Mutants of a nanobody designed against 2-aminomuconate deaminase

The starting design was a nanobody (VHH) that sat against a helical stretch and neighbouring loops of 2-aminomuconate deaminase, using all three CDRs and part of its framework.

Target sequence: MTSSNLQRELINPAGSEILYDNYHFSQGVKVGSSIWVSGQVGLNNNFQPADGIVAQTRIAFQSIESILKEAGATMADIVELTSFHIDLHGEIEAFSAVKDEYVARNYPAWTAVGVTQLAVPGLLVEIRAVAVLGSGKE

Starting design: EVQLVESGGGLVQPGRSLTLSCAASGFTVSDYFMGWYRQAPGKQRELVAAIKGGSIYYADSVKGRFTISRDNAKNSIYLQMNSLRPEDTALYYCARIDLFDFDGNFVWGQGTQVTVSS

This is the structural model for those sequences.
């Protein structure tokens, strides 16, 4: 292993350049086999919050999946999830049902916390992920 | 008071061009994520194009035909619509997209109608 394998690779899928250029963050960052996925939220294709926790959670996981695919990884490679909830106790059951659709087995570490605000009014949930390429092989 | 006023809609034949304008007041357009949306009869409102700083987004359905631009001196954004098709018929809205600015909800104009028909 050489130190050159530790160069960071910025993951910004096509169409996300406006966020990188103007808000100064990447959708994902890869170093070696490790991939950090920025918190994903339930904004639809119109940059508006989708209606309700189920739709927002599904969009957030779909975005994580897309970023991981761009990095050469899969959802099975997720080792850690962190979820931020406006109404954790009221919505955790519905959130968890959607999470089970995307993270079906070999479960990662998970932290779920309640927060008072997310970046855009109307957002209900944000999900951050860390993945290690190839770690999901059984 | 924050306002967006669209103009430039009309009835045109397929293959022709229109330019939409959006004049903003109460804020500076170059400071914000600005966009054009459209709503066809019986459909949901959809994002057509957006601009923030030097970066631009287009929906796949309009890429290569539509151009968004900004004139900071006139505090305005524009949508140049070329090679218009009947499926471009819609009410077109200018919007201030409120991402990470923490000031509140989107700001919408009243809309301007574009009708593409023989």
């Amino acid at each position: 292993m050489t130190s050159s394998n530790l160069q960071r690779e910025l993951i910004n899928p096509a169409g996300s350049e406006i966020l990188y250029d103007n808000y100064h963050f990447s959708q994902g960052v890869k170093v070696g086999s490790s991939i950090w996925v920025s918190g994903q939220v339930g904004l639809n294709n119109n940059f508006q919050p989708a209606d309700g926790i189920v739709a927002q959670t599904r969009i957030a996981f779909q975005s994580i999946e897309s970023i991981l695919k761009e990095a050469g990884a899969t959802m099975a490679d997720i080792v850690e999830l962190t979820s931020f909830h406006i109404d954790l106790h009221g919505e955790i059951e519905a959130f968890s049902a959607v999470k089970d659709e995307y993270v079906a087995r070999n479960y990662p570490a998970w932290t779920a916390v309640g927060v008072t605000q997310l970046a855009v009014p109307g957002l209900l949930v944000e999900i951050r992920a860390v993945a290690v390429l190839g770690s999901g092989k059984e | 008071e924050v306002q967006l006023v669209e103009s430039g809609g009309g009835l045109v034949q397929p293959g022709r061009s229109l330019t939409l304008s959006c004049a903003a007041s109460g804020f500076t357009v170059s400071d914000y994520f600005m966009g054009w949306y459209r709503q066809a009869p019986g459909k949901q409102r959809e994002l057509v194009a957006a601009i923030k700083g030097g970066s631009i987004y287009y929906a796949d359905s309009v890429k290569g035909r539509f151009t968004i631009s900004r004139d900071n001196a006139k505090n305005s954004i524009y949508l140049q619509m070329n090679s218009l098709r009947p499926e471009d018929t819609a009410l077109y809205y200018c919007a201030r997209i409120d991402l990470f600015d923490f000031d509140g909800n989107f700001v919408w104009g009243q809309g301007t109608q574009v009708t593409v028909s023989s």

Residues are numbered sequentially along each chain, not by an antibody scheme. In the binder's CDR2, Lys52 and Ser55 met the target helix at Ile18, Asp21 and Asn22, while Phe33 of CDR1 lay against target Ile18, Tyr23 and Phe47. Framework residues Tyr37, Arg45 and Leu47 hydrogen-bonded to target Asn46, and CDR3 spread over target Tyr23, Phe25, Phe47, Gln48 and Ala119. Every structure here, and every gain, loss or tie, was computed rather than measured.

The first mutant, Asp98Phe, replaced a CDR3 aspartate that only grazed target Val120. It underperformed the starting design in silico. No reliable pose emerged, so contacts cannot explain the result, though the aspartate may have helped shape the loop.

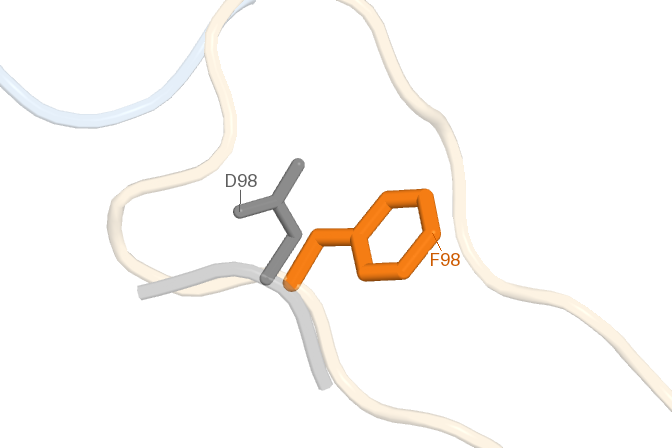
Asp98Phe, with the old side chain in gray and the new in orange; target residues, blue in other close-ups, are too distant to be drawn. Here and below, any dashes link polar atoms that lie close in one sampled model; the text follows the consensus of the predictions, so the two can differ.

Lys52Leu/Ile56Thr changed two CDR2 residues. Lys52 had rested against target Ile18 and Asn22, with a backbone hydrogen bond to the latter, while Ile56 had no persistent contact. The pair was predicted to strengthen binding and became the running best. Leu52 kept the lysine's contacts and added target Tyr23, while Thr56 stayed off the interface. Binder Phe100 lost target Phe25, and binder Phe106 lost target Phe47. Leucine plausibly suited the nonpolar surface of Ile18 and Tyr23 better than a charged lysine, although neither mutation was tested alone.

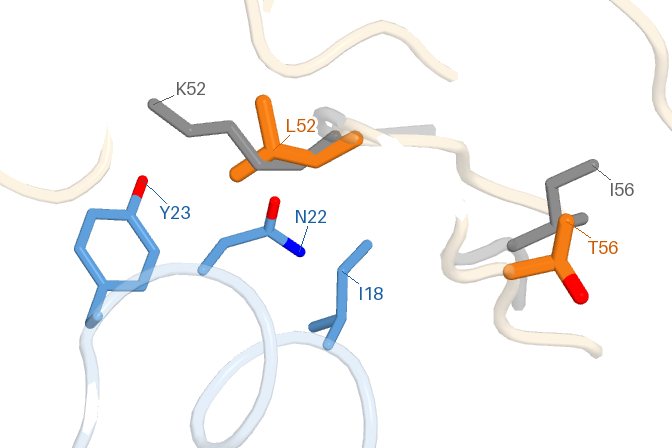
Lys52Leu/Ile56Thr beside target Ile18, Asn22 and Tyr23.

Gly53Arg/Leu99Glu introduced two charges. Gly53 had brushed target Asn22, and Leu99 had loosely bordered target Leu19, Tyr23, Leu43, Phe47, Ala119 and Val120. This mutant underperformed the running best by a wide margin in silico and could not be placed with confidence. A carboxylate would be costly in such hydrophobic surroundings, and arginine may not have fitted where glycine had been; either could account for the loss.

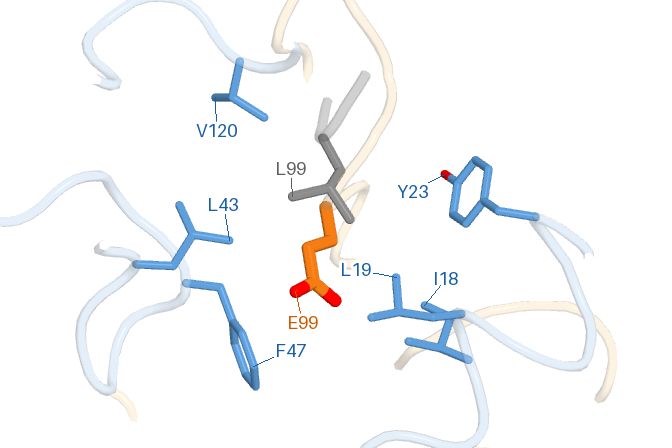
Leu99Glu among target Ile18, Leu19, Tyr23, Leu43, Phe47 and Val120.

Leu52Ile exchanged the leucine lying against target Ile18, Asn22 and Tyr23 for its isomer. Binding was predicted to weaken. Ile52 still met Ile18 and Asn22 but lost Tyr23 and the backbone hydrogen bond to Asn22. Binder Ser55 also lost target Ile18 and its hydrogen bond to Asp21, although binder Phe100 regained target Phe25. Branching closer to the backbone probably disturbed the seating of CDR2 on the helix.

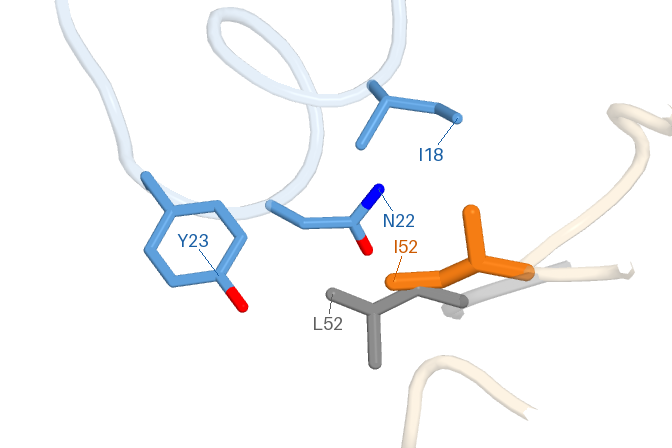
Leu52Ile with target Ile18, Asn22 and Tyr23.

In CDR1, Phe33Ile removed a ring that contacted target Ile18 and Phe47. The mutant outperformed the running best in silico and took its place. Ile33 retained only Ile18, but binder Leu47 gained target Asn45 and binder Ser55 gained target Glu17. The smaller hydrophobic residue may have let the regions on either side settle closer to the target.

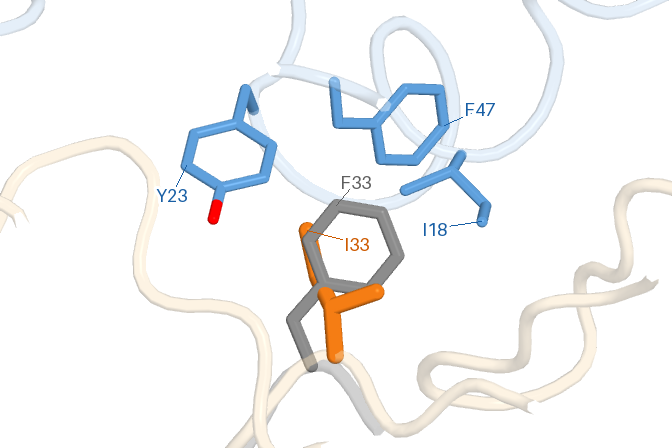
Phe33Ile near target Ile18, Tyr23 and Phe47.

Ile33Phe/Ser55Leu restored that ring in place of the isoleucine touching target Ile18, and replaced a serine that nestled against target Glu17, Ile18 and Asp21 and hydrogen-bonded to Asp21. Together they were predicted to weaken binding greatly, and no dependable pose was found. The reversion undid an earlier gain, and a leucine side chain cannot donate the serine's hydrogen bond, so both may have contributed.

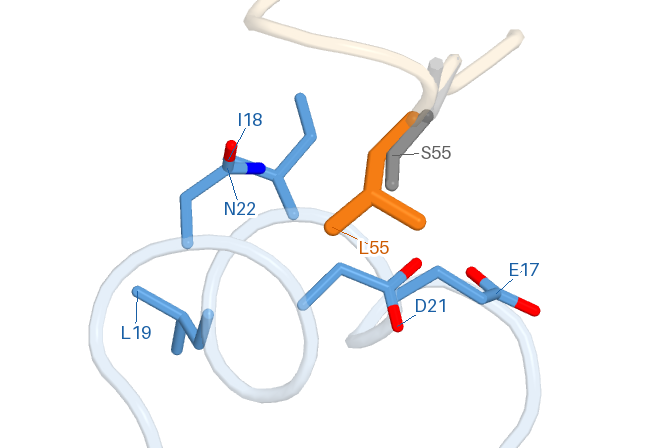
Ser55Leu, laid onto the earlier design's pose, with target Glu17, Ile18, Leu19, Asp21 and Asn22.

Leu52Ile was then made in the Ile33 background, where Leu52 still contacted target Ile18, Asn22 and Tyr23 and held its backbone hydrogen bond. It underperformed severely in silico, this time without a reliable pose. With isoleucine disfavoured in both backgrounds, side-chain shape appeared to matter here beyond hydrophobicity alone.

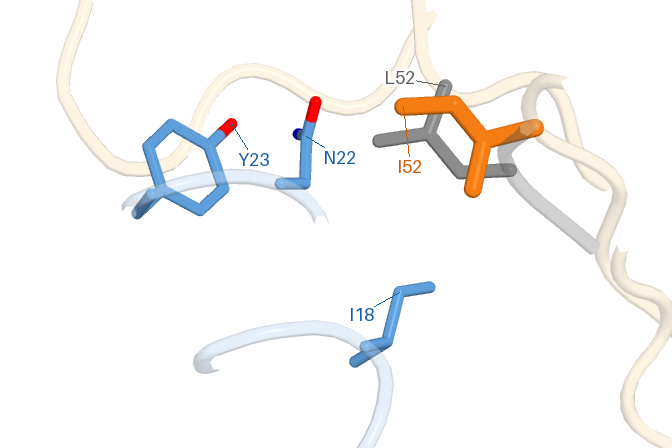
Leu52Ile in the Ile33 background, beside target Ile18, Asn22 and Tyr23.

Ser55Arg put a long, positive side chain in place of the serine next to target Glu17, Ile18 and Asp21. The prediction was a large weakening of binding, and the complex could not be modelled with confidence. Although two acidic neighbours might seem to invite arginine, the site probably had room only for a small hydrogen-bond donor.

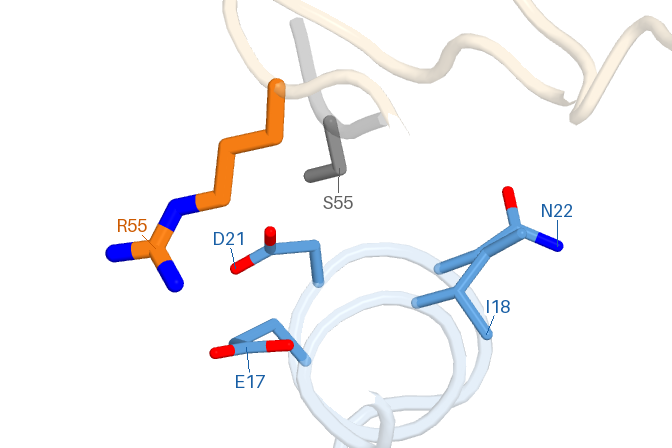
Ser55Arg with target Glu17, Ile18, Asp21 and Asn22.

Leu52Ile/Phe100Ile altered both the leucine on target Ile18, Asn22 and Tyr23 and the CDR3 ring on target Tyr23, Ala119 and Val120. In silico, it underperformed the running best. The binder adopted a different pose, with Ile52 against target Ile18 and Phe47, and Ile100 against target Ile59 and Gln62 with a backbone hydrogen bond to Ser66. Losing the ring may have released CDR3 from its site, but Leu52Ile was already unfavourable alone, so the effect of Phe100Ile remained uncertain.

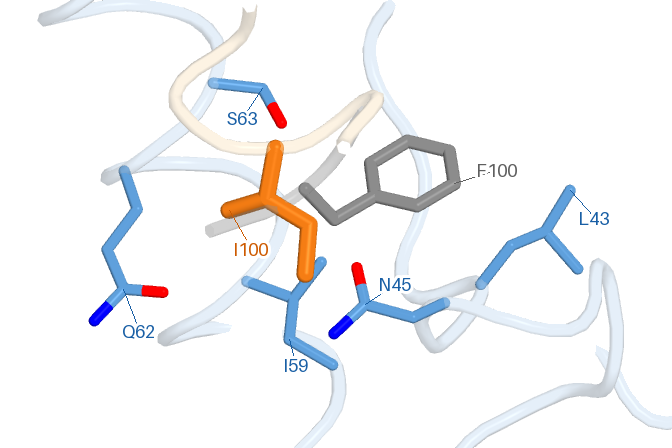
Phe100Ile, with the old binder laid onto the new pose, near target Leu43, Asn45, Ile59, Gln62 and Ser63.

Ser55Gly/Gly104Ser removed the hydroxyl bonded to target Asp21 and added one at a CDR3 glycine that skimmed target Pro121. This combination was predicted to weaken binding sharply. Neither new residue held a lasting contact, and the pose shifted. Binder Ile33 and Leu52 left target Ile18, and binder Arg45 lost its backbone hydrogen bond to target Asn46. New contacts from binder Leu52, Asp98 and Leu99 to target Gly15, Tyr23 and Leu43, respectively, did not compensate. Loss of the serine's hold on the helix was a likely cause, though Gly104Ser may have shared in it.

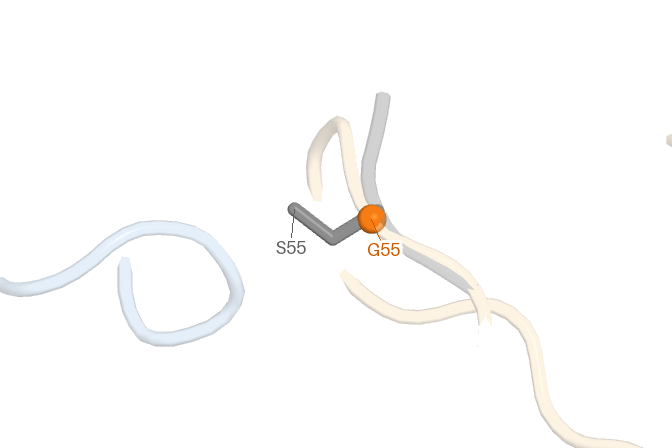
Ser55Gly, with the old binder laid onto the new pose and no target residue near enough to be drawn.

Ala50Leu enlarged a CDR2 residue that only just reached target Ile18 and Phe47. Predicted binding was essentially unchanged, and the mutation was not carried forward. Leu50 pressed against both residues, but binder Leu47 lost its contact with target Phe47, suggesting that one hydrophobic contact had been traded for another.

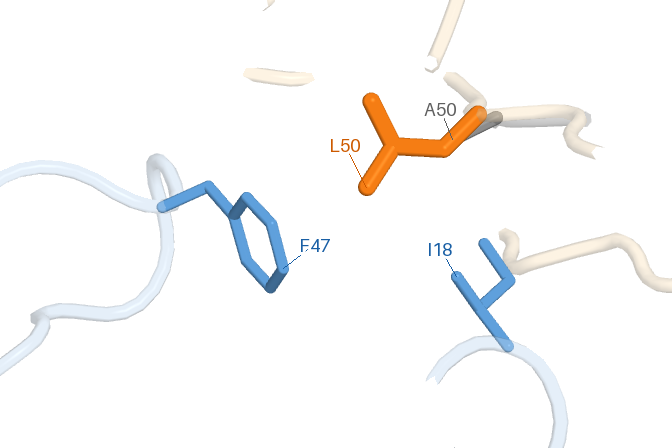
Ala50Leu beside target Ile18 and Phe47.

Ala50Phe placed an aromatic ring at the same alanine, on the fringe of target Ile18 and Phe47. It underperformed heavily in silico and gave no trustworthy pose. The space that accepted leucine was probably too tight for a larger, rigid ring.

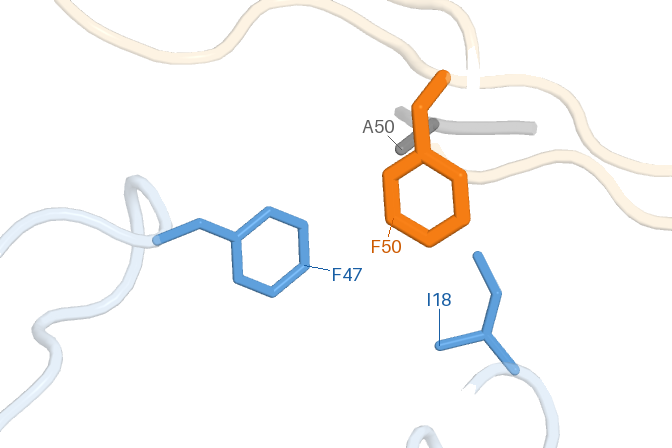
Ala50Phe beside target Ile18 and Phe47.

In CDR3, Leu99Ile/Asp101Gly changed a leucine that now lay against target Phe47 and an aspartate in glancing contact with target Pro121. The two were predicted to weaken binding. Ile99 contacted target Tyr23 instead of Phe47, and Gly101 only brushed target Ala119 and Pro121. Binder Ile33 gained target Tyr23, while binder Tyr57 lost target Gly15. Poorer coverage of Phe47 or a more flexible loop could each explain the result.

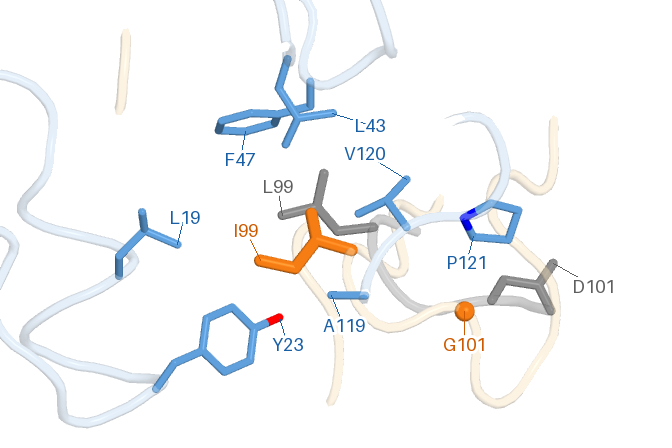
Leu99Ile/Asp101Gly with target residues including Tyr23, Phe47, Ala119 and Pro121.

Phe102Lys replaced a CDR3 ring that by this stage made only slight contact with target Pro121. It outperformed the running best in silico and was carried forward. Lys102 touched Pro121 just as lightly, and binder Ile33 lost its packing against target Ile18, so the contacts did not explain the gain. A largely exposed position may simply have suited a charged side chain better.

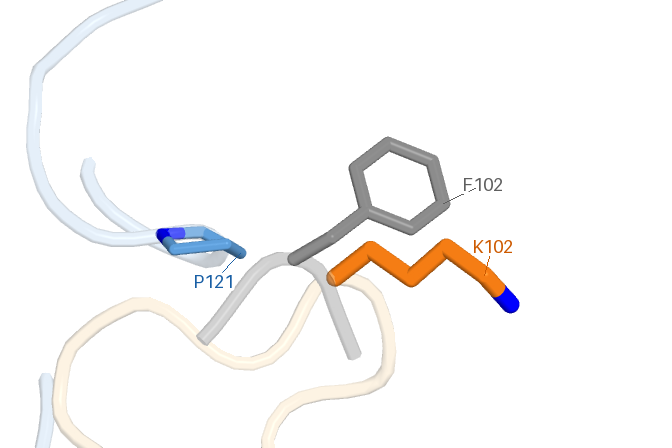
Phe102Lys next to target Pro121.

Ser55Pro substituted proline for the serine that lay against target Glu17, Ile18 and Asp21 and hydrogen-bonded to the aspartate. Binding was predicted to weaken substantially. Pro55 kept only Glu17, and binder Leu52 lost target Tyr23 and its backbone hydrogen bond to Asn22. Binder Ile33 and Phe106 regained target Ile18 and Phe47, respectively, but this was not enough. Proline lacks a hydroxyl and constrains the backbone, which probably unsettled the surrounding loop.

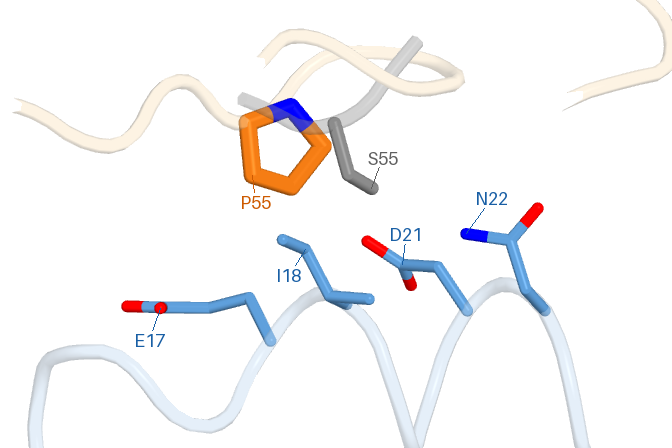
Ser55Pro with target Glu17, Ile18, Asp21 and Asn22.

Ile33Asn/Leu99Phe changed an isoleucine lightly touching target Tyr23 and Phe47, and the leucine resting on Phe47. The mutant underperformed the running best greatly in silico, and its placement was uncertain. A polar amide beside aromatic residues, crowding by the new ring, or both may have been responsible.

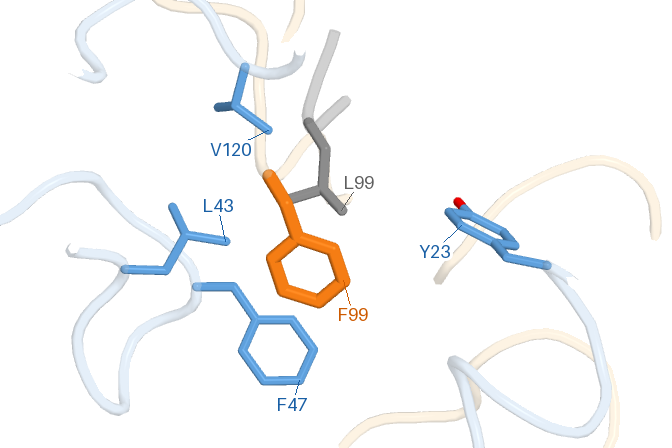
Leu99Phe, laid onto the earlier design's pose, with target Tyr23, Leu43, Phe47 and Val120.

The best design overall was Phe33Ile/Lys52Leu/Ile56Thr/Phe102Lys, which far outperformed the starting design in silico and had a confidently modelled interface.

Final design: EVQLVESGGGLVQPGRSLTLSCAASGFTVSDYIMGWYRQAPGKQRELVAAILGGSTYYADSVKGRFTISRDNAKNSIYLQMNSLRPEDTALYYCARIDLFDKDGNFVWGQGTQVTVSS

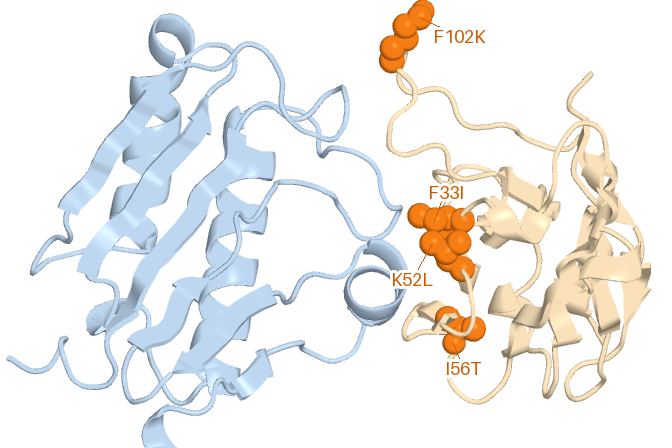
The final complex, with the target in pale blue, the binder in pale orange and the side chains that differ from the start as orange spheres.

The predictions favoured a binder that held both the target helix from Glu17 to Tyr23 and the loop from Asn45 to Gln48. On the helix, they favoured leucine at binder position 52, covering target Ile18, Asn22 and Tyr23, and a small serine at 55, hydrogen-bonded to target Asp21. On the loop, binder Tyr37 and the backbones of Arg45 and Leu47 bonded to target Asn46, while binder Leu47, Tyr57, Ile97 and Leu99 gave target Phe47 hydrophobic surroundings. Binder Phe106 covered target Gln48, and binder Phe100 covered target Ala119 and Val120. Of these supporting residues, only Leu99 and Phe100 were varied, and never alone.

Elsewhere on the binder, the predictions preferred isoleucine to phenylalanine at 33 and lysine to phenylalanine at 102, and accepted alanine or leucine at 50. They argued against isoleucine at 52, arginine or proline at 55, and phenylalanine at 50 or 98. Leucine or glycine at 55, and glutamate, isoleucine or phenylalanine at 99, appeared only in double mutants that underperformed in silico, so the case against them was less direct.